# Reading the interface between a minibinder and a TetR family domain

The target is a TetR family transcriptional regulator C-terminal domain-containing protein from Streptomyces: MDSFAALHQWADSYIASQDMLRGGCTFGSLAAEVVKAEPSHRDAVADGFERWQALFRRGLSKMRERGELRPEADPAALAHLLTAAFQGGALLDQAAEDSTPLRDALYGALAYIESLAVEG

The starting binder is a 75-residue minibinder: GSLSKEEVKRIVDEIIEEALEELKKFGLTPDQEQILLMQRVASLISRRMKDATLDNKGIAIEFLMEFLERLEEQQ

This is the structural model for those sequences.
């Protein structure tokens, strides 16, 4: 996940996969039920979210190291943004049975990340 | 009764294999696949609870915890 193209491909694939995902819980929703039922599982659930954030953060850090993002870009903050966008967008998609809210959230996050690109 | 550890592992294997088969059509890199895999596995766990008319959140917890443990072992 270390290029704008890879981020867009992932987002497009995630949006396209929503027909498969509807009818079941998002990871966030299932994880919330797990922690509610057994609070001792909180650390394992948090580690699950961190795996997503680490994949985004690592890729974005490499992009910044290569000079593709401005030095002030914060990979950790951008990873939080992406994770919130696709979890929250998936929730709205399920509620509406329509991918528009998810697409808007993901492309909004990607547009913000691209605004931090080094213009060539 | 409750499911044995062997049965949990077998069911989680089936869920992961189903998710990976469905994701093949997207041509994903390993990193991209891992993100979608976690979301798809969660969806399949929740659907199995509905289809089996299970009211037992304990079984869903066992499946999710087994899956997360495997992701940790891949590090």
């Amino acid at each position: 996940m270390d290029s704008f193209a890879a981020l867009h491909q992932w987002a497009d694939s995630y949006i396209a996969s929503q027909d498969m995902l509807r009818g079941g819980c998002t990871f966030g929703s299932l994880a919330a039920e797990v922690v509610k039922a057994e609070p001792s599982h909180r650390d394992a659930v948090a580690d699950g979210f961190e795996r997503w954030q680490a994949l985004f953060r690592r890729g974005l850090s490499k992009m910044r190291e290569r000079g593709e993002l401005r030095p002030e870009a914060d990979p950790a903050a951008l990873a939080h943004l992406l994770t919130a966008a696709f979890q929250g967008g998936a929730l709205l998609d399920q509620a509406a049975e329509d991918s528009t809210p998810l697409r808007d959230a993901l492309y909004g996050a990607l547009a913000y990340i691209e605004s931090l690109a080094v213009e060539g | 009764g409750s499911l044995s550890k062997e049965e949990v592992k077998r069911i989680v294997d089936e869920i992961i294999e189903e998710a990976l088969e469905e994701l093949k059509k997207f041509g994903l890199t390993p990193d991209q696949e891992q993100i979608l895999l976690m979301q798809r596995v969660a969806s399949l766990i929740s659907r199995r609870m509905k289809d089996a008319t299970l009211d037992n959140k304990g079984i869903a917890i066992e499946f999710l915890m087994e899956f997360l443990e495997r992701l940790e072992e891949q590090q």

The binder's helix 2 lies along a largely hydrophobic site that includes target W10, Y14, F27, W52 and F86, and runs past the target's G23–T26 loop. Helix 1 covers target M20, while helix 3 meets target L30, V34, H41 and R51. All structures and binding effects here are computed, and none is measured. Each variant is compared with the parent sequence, the best design up to that point.

## The binder's tail and the F27 side of the site

Does Q75S disrupt the binder's association with the target? No, association is predicted to be unaffected. Position 75 is the binder's last residue, where glutamine only grazes target R51 and serine does the same. The shorter side chain apparently has little to lose, and the parent sequence stays.

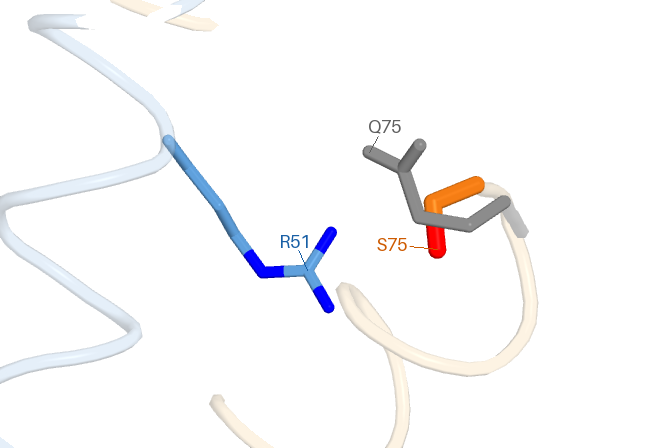
Q75S beside target R51, with the old side chain in gray, the new one in orange and target residues in blue. Only one of the repeated predictions is pictured each time, with dashes for its possible hydrogen bonds; the text goes by what most predictions agree on, which may be fewer bonds.

What does A42S do to affinity for the target? It leaves predicted affinity about where it was. Binder A42, in helix 2, rests against target F27, and serine keeps that contact. The added hydroxyl seems small enough to fit but finds no hydrogen-bond partner on the target, and alanine is retained.

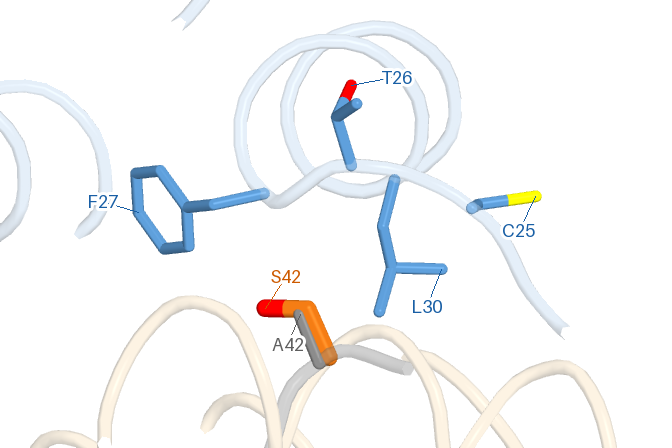
A42S with target C25, T26, F27 and L30.

Is it true that the I61N variant binds more poorly than the parent sequence? No, modelled binding is comparable. In helix 3, isoleucine lies against target V34 and H41. Asparagine still touches V34 and hydrogen-bonds to H41, while binder L68 picks up target A44. A polar contact may be making up for a hydrophobic one, and the mutation is not kept.

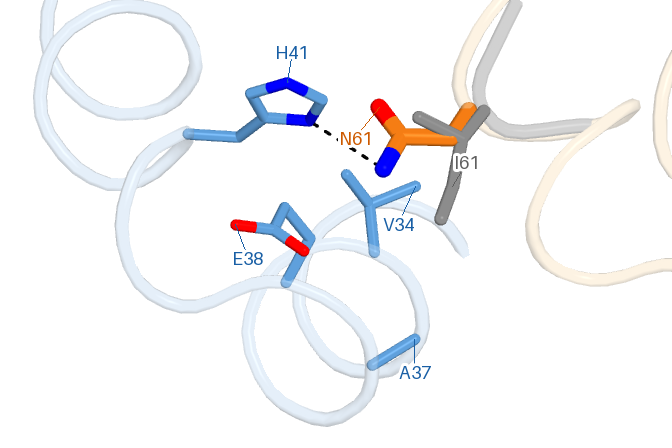
I61N among target V34, A37, E38 and H41.

Suppose someone swaps in S46H: is that an upgrade for binding? No, the prediction is more of a wash. Like serine, histidine at this helix 2 position sits against target G24 and C25 and hydrogen-bonds to the C25 backbone. Elsewhere, gains and losses appear to balance, so S46 remains.

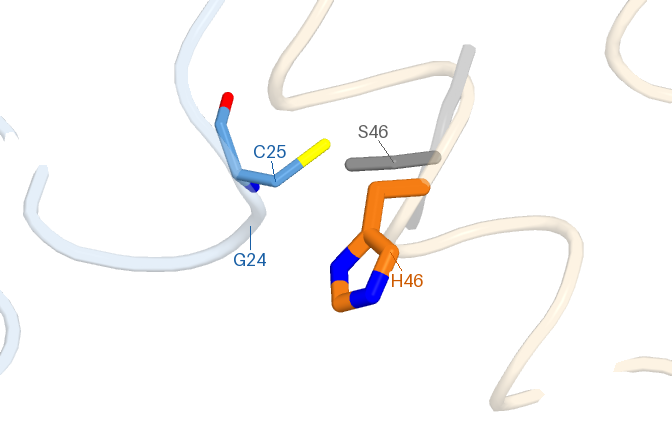
S46H next to target G24 and C25.

## Along helix 2

Does I35T+R47K disrupt association? No, the computed association is essentially unchanged. Binder I35 nestles among target M1, W10, W52, L55, F56 and F86. Threonine keeps the W52 and F56 contacts and hydrogen-bonds to W10, which may offset the lost hydrophobic packing. Further along the helix, lysine only brushes target G23, which arginine rests on. Neither mutation is carried forward.

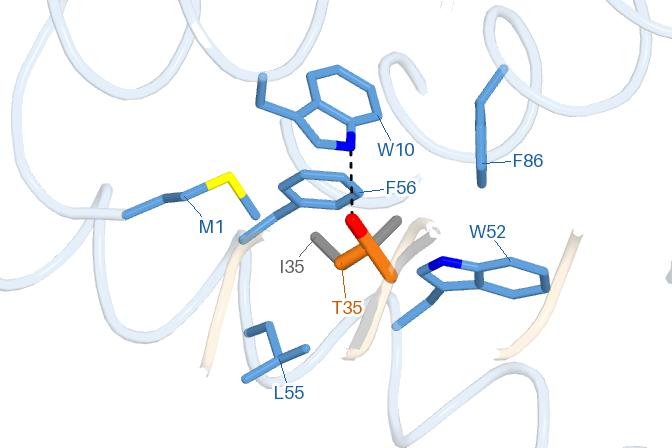
I35T surrounded by target M1, W10, W52, L55, F56 and F86.

What does Q32E+D55N do to affinity? It raises predicted affinity, and this variant becomes the parent sequence. Binder Q32, early in helix 2, touches target M1 and W10 and hydrogen-bonds to Q9 and the A6 backbone. Glutamate keeps only the Q9 bond and the W10 contact. Binder position 55, in helix 3, has no lasting contact as either aspartate or asparagine. These contacts do not explain the gain, and neither mutation can be credited alone.

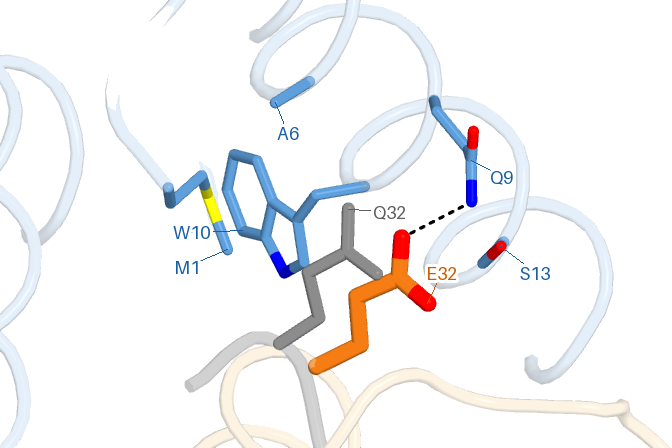
Q32E near target M1, A6, Q9, W10 and S13.

Is it true that R47E binds more poorly than the new parent sequence? No, binding is expected to be similar. Binder R47 now only skims target M20, R22 and G23, and glutamate settles against G23. Reversing the charge has so little effect that this position probably contributes little electrostatically. Arginine stays.

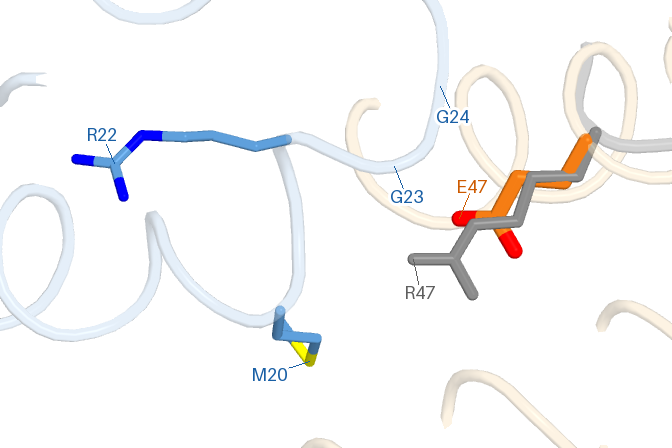
R47E alongside target M20, R22, G23 and G24.

Would swapping in Q39T+S43G be an upgrade? No, it is a large predicted downgrade and is discarded. Binder Q39 hydrogen-bonds to target Y14, Q87 and the F27 backbone. One turn away, S43 bonds to the backbones of target L21 and C25. The variant cannot be placed on the target with confidence, so its contacts are unknown. Threonine may be too short to reach glutamine's partners, and glycine removes a hydroxyl and tends to loosen helices. Either mutation, or both, could be responsible.

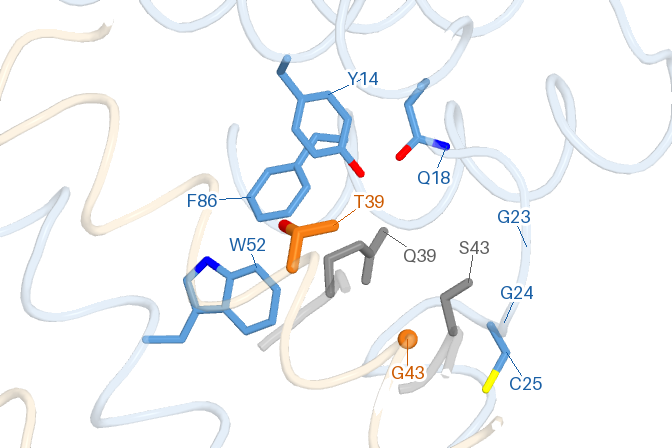
Q39T+S43G with target Y14, Q18, G23, G24, C25, W52 and F86.

## Helix 3 and the positions around it

Does L54P disrupt association? No, association is predicted to be promoted, and P54 joins the parent sequence. Leucine, near the start of helix 3, has no persistent target contact, whereas proline rests on target A37. The neighbouring binder N55 now touches target E38 and hydrogen-bonds to H41, although binder E32 and I35 each lose a hydrogen bond. Proline is often well tolerated in a helix's first turn, and its rigid ring may help seat this end against the target.

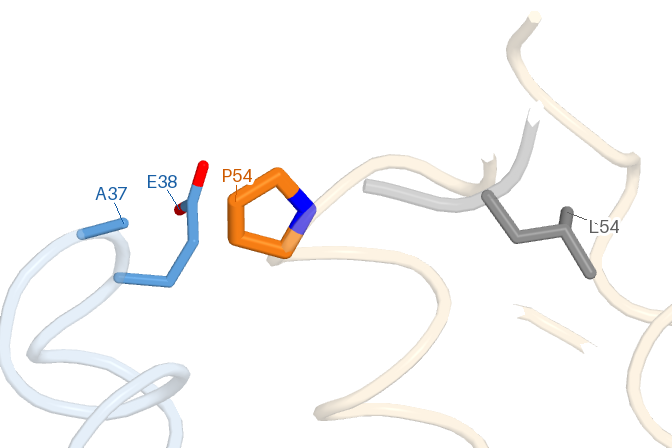
L54P near target A37 and E38, with the old binder laid onto the new pose.

What does A42M+E69D do to affinity? It sharply reduces predicted affinity, and the parent sequence stands. Binder A42 fits against target F27 and L30, while E69, in helix 3, only just reaches target R51. No reliable bound structure emerges for the variant. Methionine may overfill a space that accepts alanine or serine, and aspartate has less reach than glutamate, but the two effects cannot be separated.

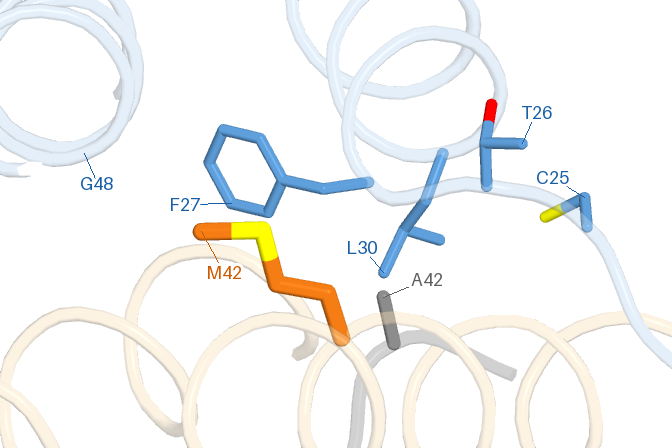
A42M with target C25, T26, F27, L30 and G48, the variant laid onto the earlier design's pose.

Is it true that N55E binds more poorly than the parent sequence? Yes, it is predicted to bind more weakly, so asparagine stays. Binder N55 touches target E38 and hydrogen-bonds to H41. Glutamate loses that bond and brings a negative charge close to E38, making repulsion a likely cause. This hints that removing the aspartate helped in Q32E+D55N, though position 55 had no stable contact in that pose.

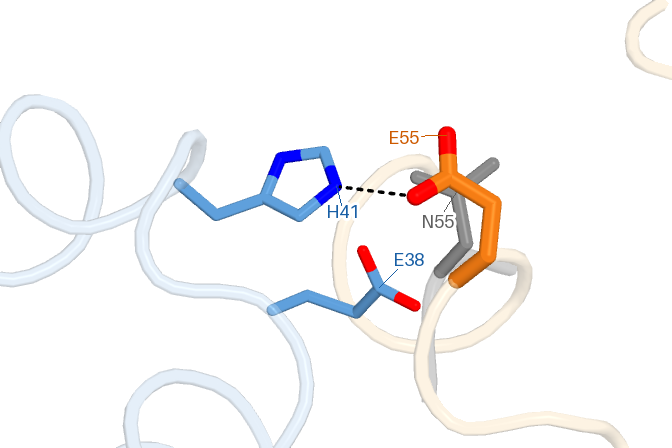
N55E facing target E38 and H41.

Suppose someone swaps in E69Y: is that an upgrade? No, the model gives a large downgrade, and E69 is retained. Glutamate has only a glancing contact with target R51, and tyrosine holds none. At the other end of helix 3, binder P54 and N55 lose their packing against target A37 and E38, while helix 2 regains some contacts. The local change hardly explains so large a drop. Losing a negative charge near R51, or a shift of the whole helix, may contribute.

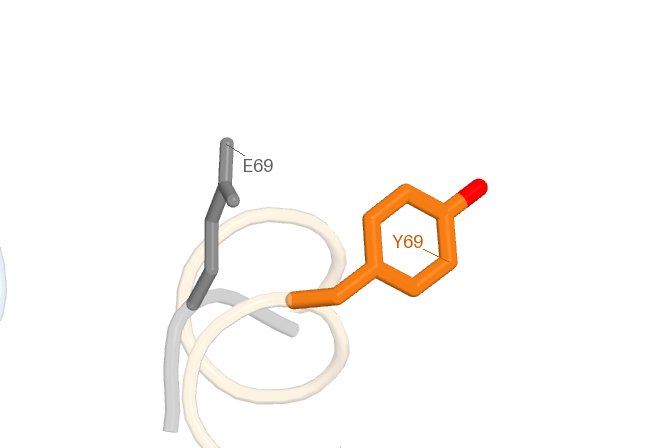
E69Y with the old binder laid onto the new pose and no target residue close enough to be drawn.

Does F26L+E69K disrupt association? Yes, association is predicted to weaken, and the pair is dropped. Binder F26, in helix 1, covers target A16, S17 and M20, but the smaller leucine only grazes S17 and M20. Lysine at 69 makes no sustained contact and carries the same charge as target R51. Both reduced packing and the charge reversal are plausible causes, and this variant cannot tell them apart.

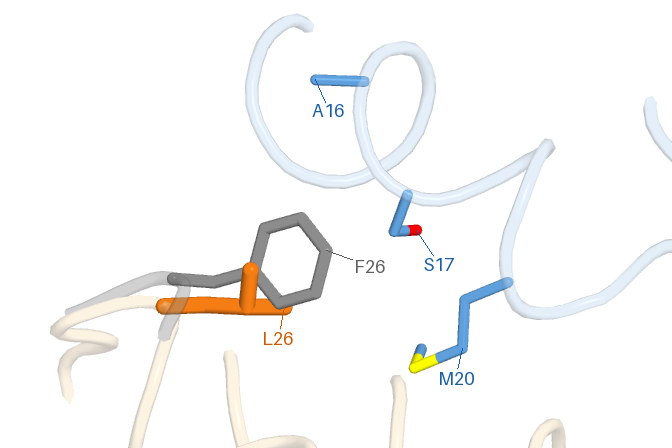
F26L beside target A16, S17 and M20.

## Helices 1 and 2

What does E22M+I45N do to affinity? It leaves computed affinity much the same. In helix 1, methionine lies on target M20 as glutamate does. In helix 2, asparagine takes over isoleucine's contact with target L30. One position becomes more hydrophobic and the other more polar, so both may be tolerant or their effects may cancel. The parent sequence is unchanged.

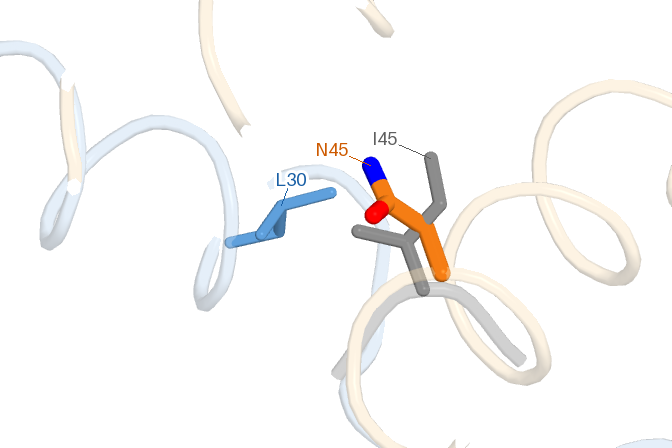
I45N against target L30.

Is it true that E32R binds more poorly than the parent sequence? No, predicted binding is comparable. Binder E32 rests on target W10, while arginine makes only fleeting contact with Q9 and W10. A negative charge therefore seems unnecessary here in this pose, although glutamate is kept.

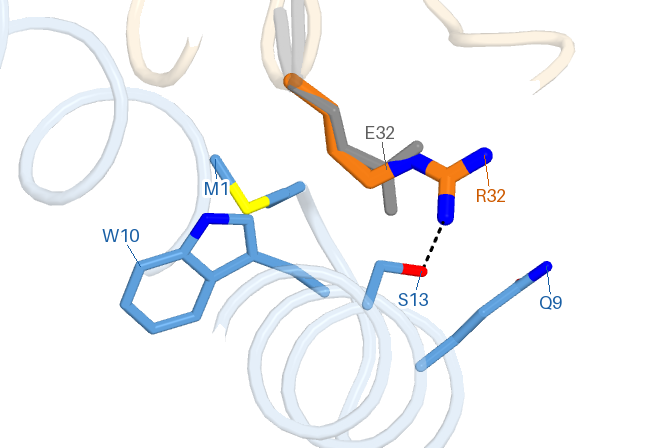
E32R near target M1, Q9, W10 and S13.

Would swapping in Q39E be an upgrade? Yes, it is a large predicted upgrade and is carried forward. In the parent sequence, binder Q39 touches target L21 and W52 and hydrogen-bonds to Y14 and the F27 backbone. Glutamate keeps the L21, W52 and F27 interactions, packs against Y14 in place of bonding to it, and adds T26, F86 and a hydrogen bond to Q87. It has glutamine's reach, and its carboxylate may accept hydrogen bonds from the F27 backbone and Q87 strongly enough to repay the cost of burying a charge.

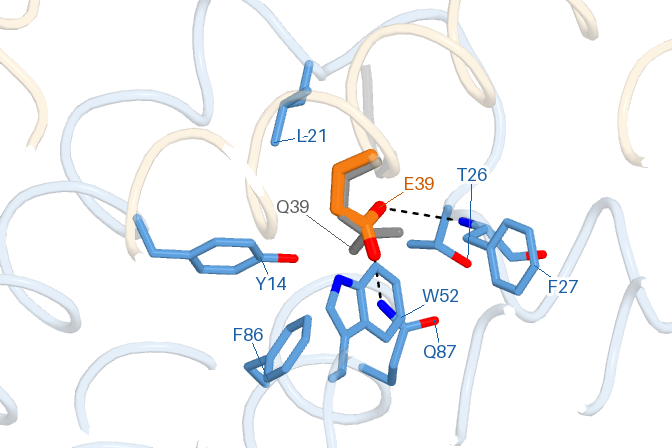
Q39E among target Y14, L21, T26, F27, W52, F86 and Q87.

## The whole interface

The best design carries Q32E+Q39E+L54P+D55N and is predicted to bind far better than the starting binder, with a confidently modelled interface: GSLSKEEVKRIVDEIIEEALEELKKFGLTPDEEQILLMERVASLISRRMKDATPNNKGIAIEFLMEFLERLEEQQ

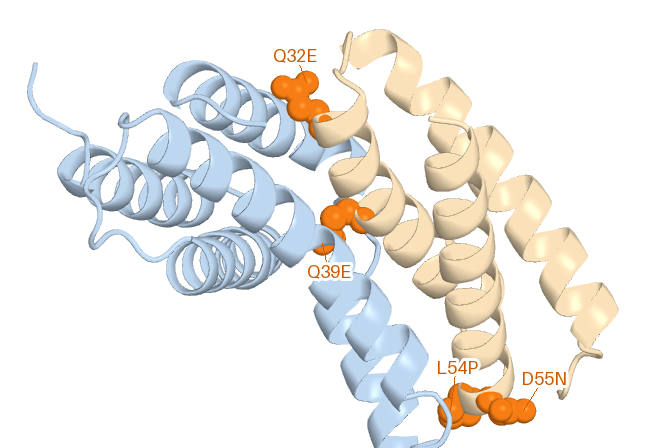
The final complex, with the target in pale blue, the binder in pale orange and side chains that differ from the start as orange spheres.

The predictions favor an interface centred on helix 2, with glutamate at binder position 39 reaching target Q87 and the F27 backbone. Around it, I35 and M38 supply hydrophobic packing against the target's aromatic residues, and R40, S43 and S46 hydrogen-bond to the backbone of the target's M20–C25 stretch. A small residue appears to suit position 42, and phenylalanine at 26 covers target M20, though the evidence against replacing these comes from paired mutations.

On helix 3, the models favor proline at 54 against target A37, a neutral hydrogen-bonding residue at 55 near target E38 and H41, and glutamate at 69, which forms a salt bridge with target R51 in the final design, as does binder E72. Binder positions 22, 32, 35, 45, 46, 47, 61 and 75 accept the replacements tried, some only in pairs. The predictions argue against glutamate at 55, against replacing E69, and against shortening the side chains at 39 and 43 together.